A nanobody against an Actinotignum amidohydrolase family protein

The starting design is a 120-residue nanobody that sits against loops and helical stretches of an amidohydrolase family protein from Actinotignum. All structures and binding effects described here, however plausible, are computed and not measured.

Target: MLELIDTHFHVWDLDTQDLPWLATTDGSITRTWTFDQLLEAYRQQEDINFRGAVVVEADTADAAQEVELTKERRAAHPEILGAVLRTDLTENTQLPEGIVGIREPLHIDSQPRGRCLEEGFLAGLAQLAQHGLTFDACIRVGELSDLYQAAAQVPEARIVIDHLGNVESLDTPYRDAMTQLASLPNVFCKVSGLPNTDNTANEGILSFVTELFGTTRLMYASNWPVVSLYSSFVENLALLRGFYGDDADIFHRTAQRCYGL

Starting nanobody: QVQLVESGGGVVQPGRSLRLSCAASGFTLRNYANGWYRQAPGKQRELVASISLVDGETNYADSVKGRFTISRDNSKNTMYLQMNSLKPEDTAVYYCATFEFRGGLSKIYWGQGTQVTVSS

Here is the predicted structure of the unmutated complex.
Amino acid sequence: MLELIDTHFHVWDLDTQDLPWLATTDGSITRTWTFDQLLEAYRQQEDINFRGAVVVEADTADAAQEVELTKERRAAHPEILGAVLRTDLTENTQLPEGIVGIREPLHIDSQPRGRCLEEGFLAGLAQLAQHGLTFDACIRVGELSDLYQAAAQVPEARIVIDHLGNVESLDTPYRDAMTQLASLPNVFCKVSGLPNTDNTANEGILSFVTELFGTTRLMYASNWPVVSLYSSFVENLALLRGFYGDDADIFHRTAQRCYGL
Amino acid sequence: QVQLVESGGGVVQPGRSLRLSCAASGFTLRNYANGWYRQAPGKQRELVASISLVDGETNYADSVKGRFTISRDNSKNTMYLQMNSLKPEDTAVYYCATFEFRGGLSKIYWGQGTQVTVSS
Repeated sequence: MLELIDTHFHVWDLDTQDLPWLATTDGSITRTWTFDQLLEAYRQQEDINFRGAVVVEADTADAAQEVELTKERRAAHPEILGAVLRTDLTENTQLPEGIVGIREPLHIDSQPRGRCLEEGFLAGLAQLAQHGLTFDACIRVGELSDLYQAAAQVPEARIVIDHLGNVESLDTPYRDAMTQLASLPNVFCKVSGLPNTDNTANEGILSFVTELFGTTRLMYASNWPVVSLYSSFVENLALLRGFYGDDADIFHRTAQRCYGL
Repeated sequence: QVQLVESGGGVVQPGRSLRLSCAASGFTLRNYANGWYRQAPGKQRELVASISLVDGETNYADSVKGRFTISRDNSKNTMYLQMNSLKPEDTAVYYCATFEFRGGLSKIYWGQGTQVTVSS
């Protein structure tokens, strides 16, 4: 029986929320997604004790609305163990209540290069650290070296690399940046976003990041329902269980340490 | 070199049919999600139909459901849009697209487009 925490999923209600980025997808996830659907997806898996999950902001048009809806969803679903919500970091960041972390998307076109090195951003990271909150970094793969510099300057901040750093391949720039990031004890990584249909290539990426971070700084993340744009929720989970076994750190305890769950 | 080349556009009377083709080279269509978009004059480009990567499920815009069918021939590395019961409102440039999704990132590769004009 695998004890499992899913560190990264999204939900949204298209009757009340606006998600403009869905218009640039293939339409397959352009519908309402609820936590009950995620619960059912895990109930169909063999030998899993689903302990709960961390909800992550979905790049909605109205972040304040998402905060309020998240409170309602967590009240209805105690299995939502934490929330990583949207606010832009400044010298005086406005923090939502009841969160475990913040995500300011660093990967979207409107985000200037070097954003994570700006003085206001670094001050915001220090503020998160003072409140015991993480920063989830979803960043363009070519800017992982900037993330290293930010994380090194604010060693008290807990940084979570989303989606293996949005890896494309194990090229030299990626390997070098991830090696630098893994040298910092305050950096964790979510194992999601494997880019290949070829699982041999995906296992090469898994082997590399596991050598760097160890299982005590890697966390399982489904990226459900967005994962269905590039992979299968079921097949991805099976790949990770096959690669790691039912490792208690990757699937459970690293998430507890990282997010205080 | 990744290329998508549309063909099969033209001028047709309302109620008639057209079949659009999109031939891919430099990559394998089946390894990606694929779709058809259209752009009418003065309007934004909109998704018309798609085939998802993971399960091959098809999706359609409400305005074309029951009239349009997307399909893919993997042996020819070509996808199609069968357009039946055409209306003047279907007049647009039609683009084929391939979606490359990774974690939190996406990239769309576009064809050059083919004109479909529905007029009496």

Numbering is sequential along each chain, not by an antibody scheme. The nanobody's Ala33, Tyr37, Leu47, Ser50, Phe99 and Ile108 gather around the target segment Thr24 to Asp26. In CDR2, Leu53 and Val54 rest against target Tyr230 to Ser232, and Phe101 of CDR3 bridges these two patches. Further along CDR3, Arg102 forms a salt bridge with target Glu168, while Gly104 and Leu105 meet target His107 and Asn166. Each trial alters the parent, meaning the best design so far.

Trial 1 makes the swap Gly103→Arg in CDR3, where the glycine lightly brushes target His163, Asn166, Gly193, Asn223, Val226 and Tyr230. Predicted affinity falls sharply. The variant has no reliable placement, so its contacts are unknown, but such a closely surrounded position probably lacks room for arginine.

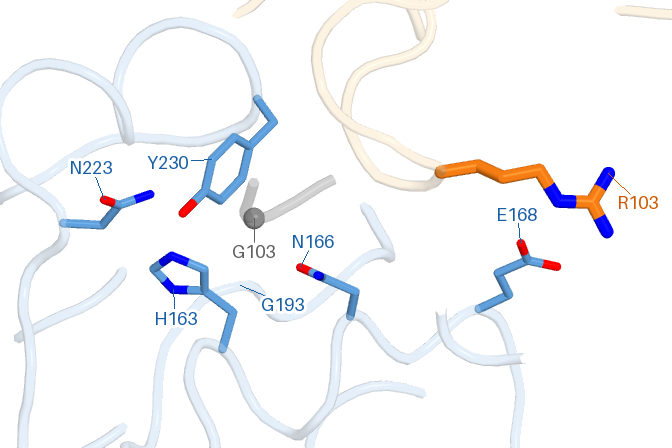
Gly103→Arg laid onto the parent's pose near target His163, Asn166 and Asn223, with the old residue gray, the new one orange and target residues blue. Each close-up shows one of several predicted models, with close polar atoms joined by dashes; some don't hold up in repeat predictions, and the text doesn't count them.

Trial 2 combines Ala33→Thr + Gly103→Leu + Ile108→His. Ala33 in CDR1 lies against target Asp26, and Ile108 against target Thr24. The set is predicted to diminish binding greatly, and no convincing complex emerges. Crowding at position 103 could again be responsible, although the swaps cannot be separated.

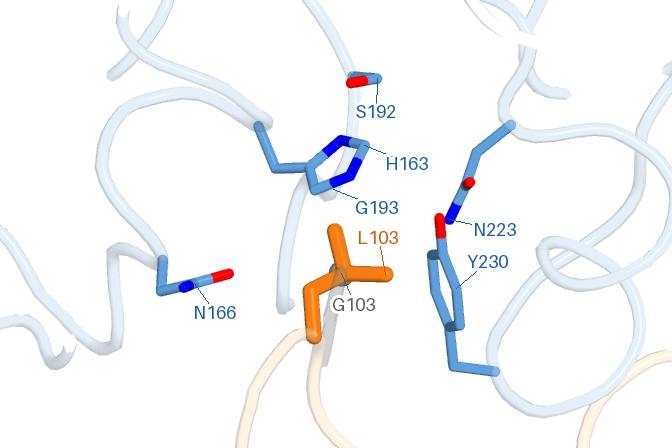
Gly103→Leu among target His163, Asn166, Gly193, Asn223 and Tyr230.

Trial 3 tries Arg102→Tyr + Gly103→Trp + Leu105→Ser. Besides pairing with target Glu168, Arg102 touches target Pro195, while Leu105 covers target His107 and Asn166. Predicted affinity falls steeply, leaving the binding mode uncertain. The lost charge, the bulky indole and the reduced hydrophobic surface at position 105 may all contribute.

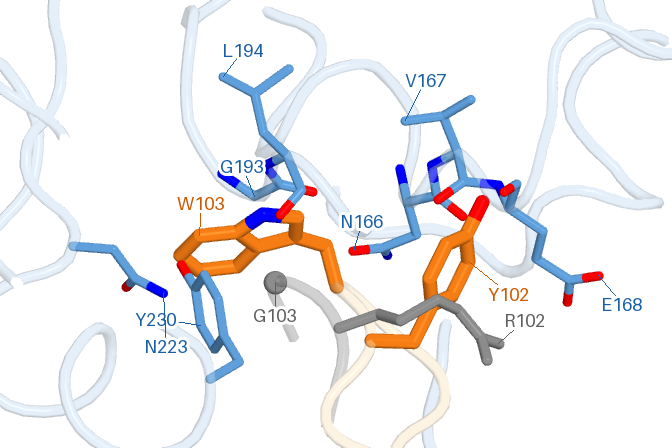
Gly103→Trp and Arg102→Tyr laid onto the parent's pose near target Asn166, Glu168 and Tyr230.

Trial 4 introduces Thr28→Ala + Arg30→Ser + Glu57→Asp, the first two in CDR1 and the third in CDR2. None of the old residues keeps in touch with the target. Predicted affinity rises, and this variant becomes the parent. The new residues make no lasting contact either, though the binder's Val54 now also leans on target Tyr230. An indirect adjustment of the loops is possible, but the contacts do not identify the cause.

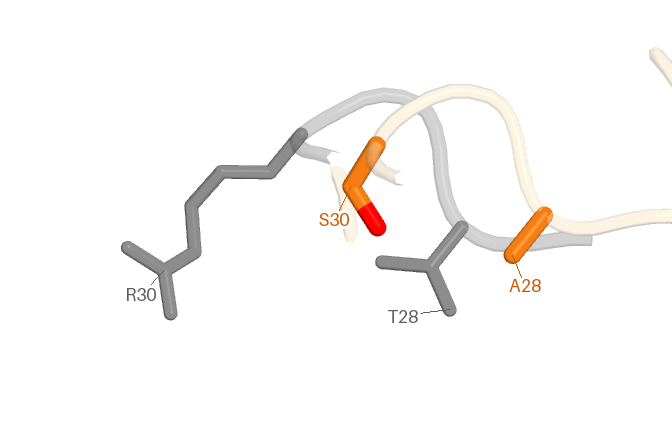
Thr28→Ala and Arg30→Ser, with no target residue near enough to draw.

Trial 5 applies Asp57→Glu + Phe101→Tyr + Ile108→Val, restoring the original residue at position 57. Phe101 lies against target Thr25, Asp26, Leu229 and Tyr230, and Ile108 against target Thr24. These swaps are predicted to boost binding, and all are carried forward. Tyr101 still reaches both patches and adds hydrogen bonds to the side chain and backbone of target Asp26. Val108 stays on target Thr24, Glu57 remains out of contact, and the binder's Leu47 loses touch with Asp26. A hydroxyl that engages the aspartate while the ring keeps packing is an appealing explanation, but this trial does not isolate it.

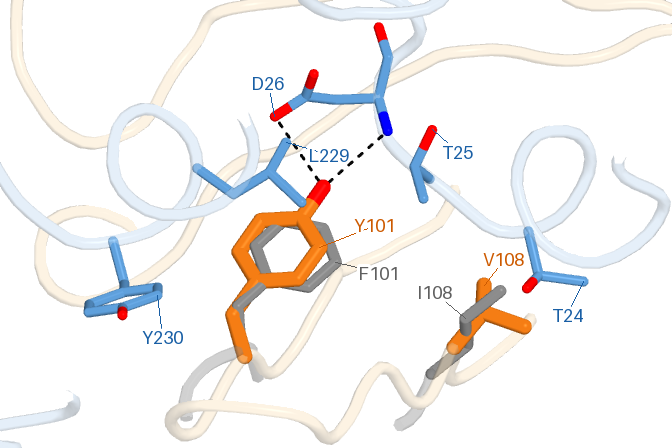
Phe101→Tyr and Ile108→Val beside target Thr24, Thr25, Asp26, Leu229 and Tyr230.

Trial 6 tests Ser50→Lys + Gly103→Asp + Leu105→Gln. In this parent, Ser50 touches target Asp26 and hydrogen-bonds to its backbone, the Gly103 backbone bonds to target Asn223, and Leu105 rests on target His107 and Asn166. Predicted affinity falls. The nanobody shifts, bringing Asp103 against target Arg140 and the backbone of Val141, but also near the like charge of target Glu168. Lys50 keeps the backbone bond, and Gln105 meets target His107 and Ile108 while bonding to Asp109. The binder's Tyr37 loses its bonds to the target backbone at Ala23 and Thr25. Repulsion and lost anchoring plausibly outweigh the new contacts.

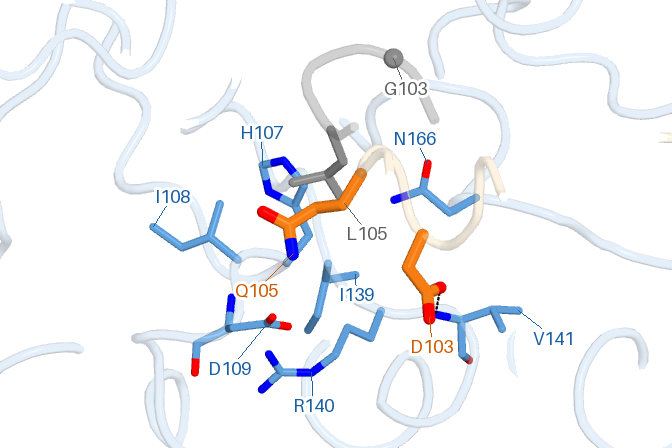
Gly103→Asp and Leu105→Gln near target His107, Asp109, Arg140 and Val141, with the parent laid onto the new pose.

Trial 7 makes Leu53→Ile + Gly103→Leu + Gly104→Lys. Leu53 touches target Tyr230, while the glycines hydrogen-bond through their backbones, Gly103 to target Asn223 and Gly104 to target His107 and Asn166. A large fall in predicted affinity follows, with no dependable docking arrangement. Side chains on this glycine pair probably keep the loop's backbone from approaching its partners.

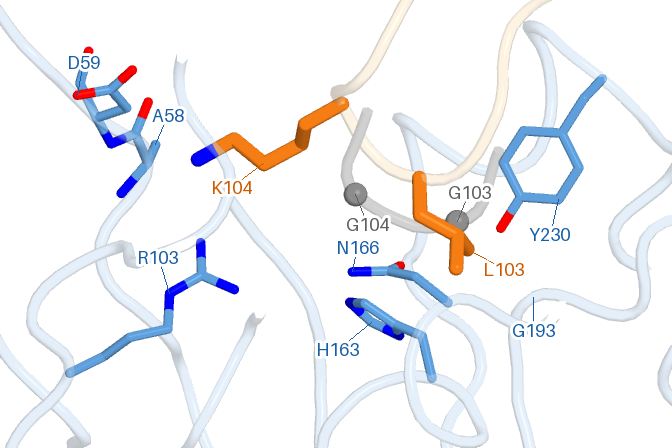
Gly104→Lys and Gly103→Leu near target Asp59, His163, Asn166 and Tyr230.

Trial 8 is the single swap Arg102→Asn, replacing a side chain that lies along target Glu168. It is predicted to diminish binding severely. Asn102 only grazes target Asn166, Val167, Glu168 and Pro195, and its neighbor Gly103 loses the bond to target Asn223. Arginine's reach and positive charge seem to suit this acidic spot and may steady the adjoining loop.

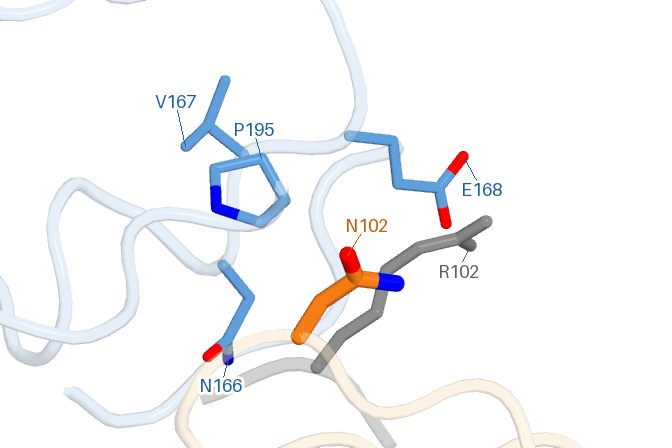
Arg102→Asn beside target Asn166, Val167, Glu168 and Pro195.

Trial 9 makes Ser52→Thr in CDR2, where the serine just reaches target Asp26. Predicted affinity rises, and Thr52 joins the parent. It makes only glancing contact with target Asp26 and Ser28. The added methyl group may fill a little space or stiffen the loop, though such faint contacts hardly explain the gain.

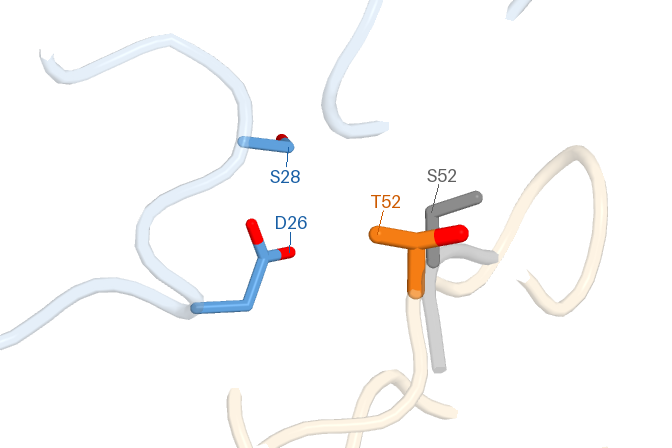
Ser52→Thr beside target Asp26 and Ser28.

Trial 10 combines Tyr101→Val + Ser106→Pro + Val108→Ile. Tyr101 links target Asp26 with Leu229 and Tyr230, Ser106 skims target Thr24 and Thr25, and Val108 sits on that same Thr24. Predicted affinity falls far below the parent's, and the variant cannot be placed with confidence. Valine lacks tyrosine's ring and hydroxyl, and proline restricts the backbone, so either could unsettle CDR3.

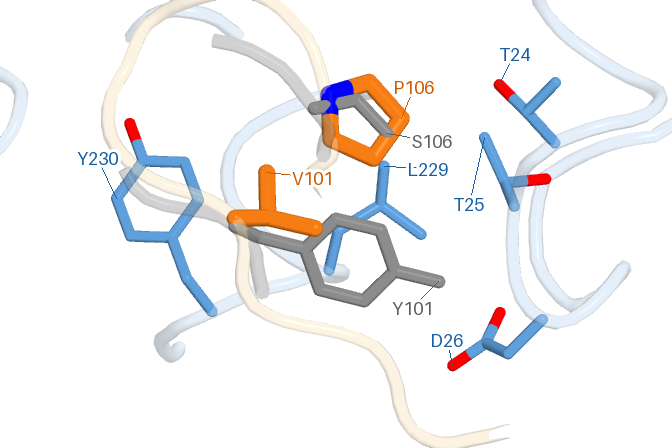
Tyr101→Val and Ser106→Pro near target Thr24, Thr25, Asp26, Leu229 and Tyr230.

Trial 11 tries Ser106→Gly, at a residue only loosely in touch with target Thr24 and Thr25. The swap is predicted to diminish binding. Gly106 has no persistent contact, and the binder's Tyr101 gains packing against target Thr25 but loses its bond to the Asp26 side chain. Serine may help hold the loop in a shape that aims the tyrosine.

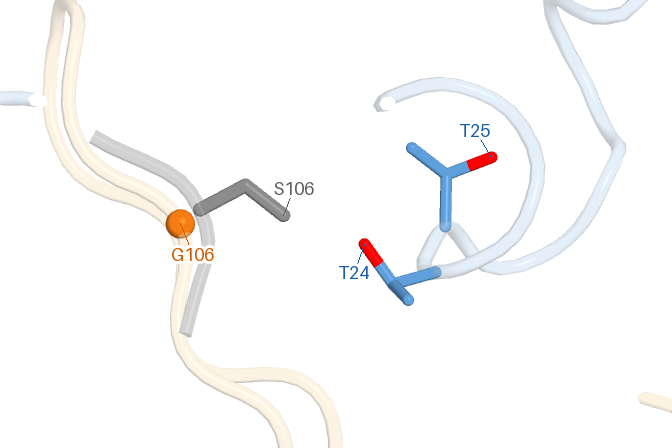
Ser106→Gly beside target Thr24 and Thr25.

Trial 12 introduces Tyr101→Trp + Arg102→Ser + Gly104→Ala. The old residues engage, in turn, target Asp26, Glu168, and the His107 and Asn166 pair. Predicted affinity falls heavily, and no trustworthy complex results. Losing arginine may suffice, as trial 8 suggests, though the larger ring and the methyl group at position 104 could also fit poorly.

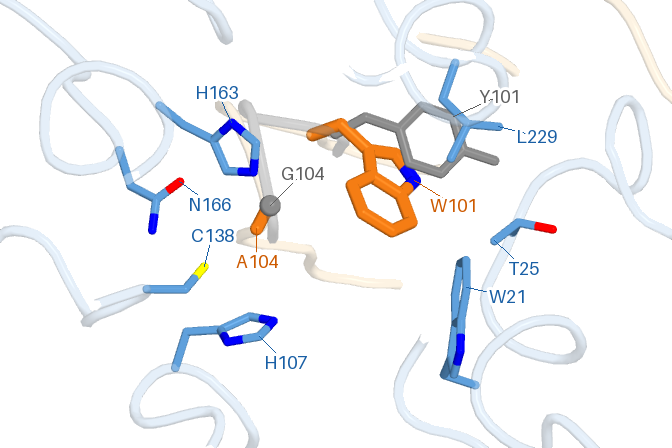
Tyr101→Trp and Gly104→Ala near target Thr25, His107, Asn166 and Leu229.

Trial 13 applies Phe99→Arg + Arg102→Leu + Gly103→Leu. Phe99 spans target Thr24 to Asp26, while Arg102 and Gly103 engage target Glu168 and Asn223. The combination is predicted to diminish binding drastically, and the nanobody's position is unresolved. Because the changes at 102 and 103 resemble earlier setbacks, little can be inferred about Phe99 alone.

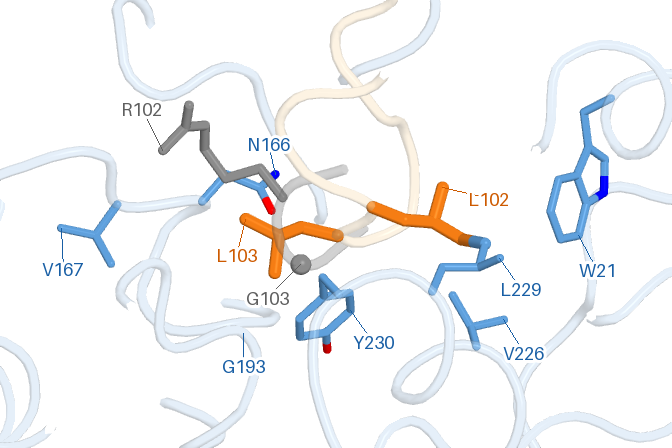
Gly103→Leu and Arg102→Leu near target Asn166, Val167, Gly193 and Tyr230.

Trial 14 tests Thr52→Ser + Tyr101→Val + Val108→Ile. Thr52 brushes target Asp26 and Ser28, Tyr101 bonds to that aspartate, and Val108 touches target Thr24. Predicted affinity falls sharply. Val101 still meets target Leu229 and Tyr230 but makes no bonds to Asp26, while Ser52 and Ile108 only graze the target. The broken bridge between patches is a likely cause, although the two reversions may share the blame.

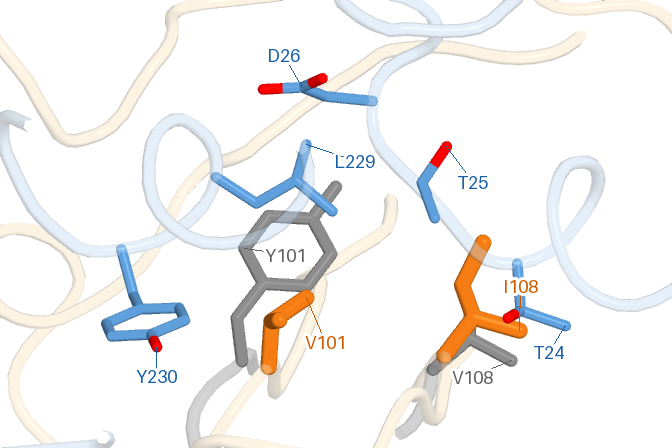
Tyr101→Val and Val108→Ile beside target Thr24, Asp26, Leu229 and Tyr230.

Trial 15 makes Val54→Ser, where the valine nestles against target Tyr230 and Ser231. The fall in predicted affinity is large. Ser54 holds no steady contact, and the binder's Tyr101 again trades its bond to the target's Asp26 side chain for packing against Thr25. A small polar residue apparently cannot replace valine's nonpolar surface beside the target's aromatic ring.

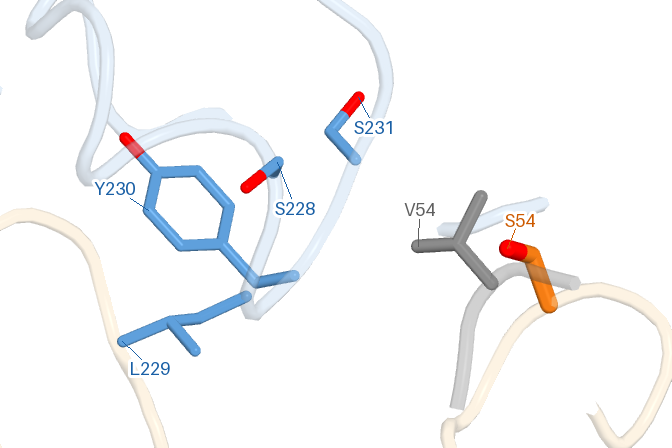
Val54→Ser near target Ser228, Leu229, Tyr230 and Ser231.

The best design is the parent established in trial 9, which differs from the start by Thr28→Ala + Arg30→Ser + Ser52→Thr + Phe101→Tyr + Ile108→Val. Its predicted affinity is far higher than the starting design's, and its interface is modelled with confidence.

Final nanobody: QVQLVESGGGVVQPGRSLRLSCAASGFALSNYANGWYRQAPGKQRELVASITLVDGETNYADSVKGRFTISRDNSKNTMYLQMNSLKPEDTAVYYCATFEYRGGLSKVYWGQGTQVTVSS

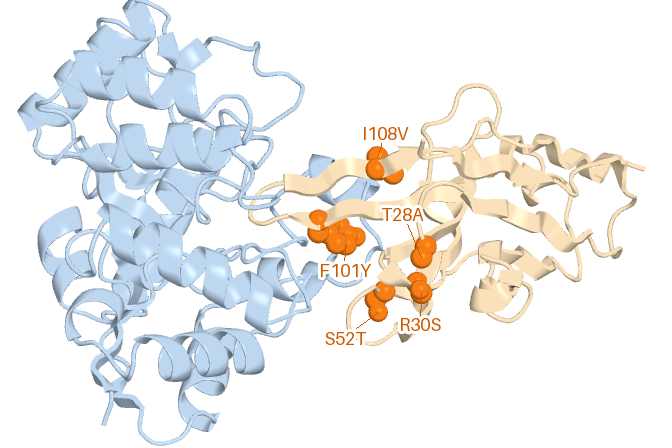
The final complex, with the target pale blue, the nanobody pale orange and side chains that differ from the start as orange spheres.

The predictions favor a binder that grips the target's Thr24 to Asp26 segment and its Leu229 to Ser231 patch together. Tyrosine at binder position 101 suits both, offering a hydroxyl to target Asp26 and a ring to the nonpolar surface, while position 54 needs a hydrophobic side chain such as valine. The binder's Ala33, Tyr37, Ser50, Phe99 and Val108 complete this grip, though none is tested alone. At the rim, threonine is preferred to serine at 52, and serine to glycine at 106.

Along CDR3, the predictions favor a long, positive arginine at 102 facing target Glu168, then glycines at 103 and 104 whose backbones can bond to target Asn223, His107 and Asn166, with the binder's Leu105 packed alongside. The evidence for 104 and 105 comes only from combined swaps. The changes to avoid are bulk or charge at the glycine pair, a shorter neutral residue at 102, a small polar one at 54, and anything that separates Tyr101 from target Asp26.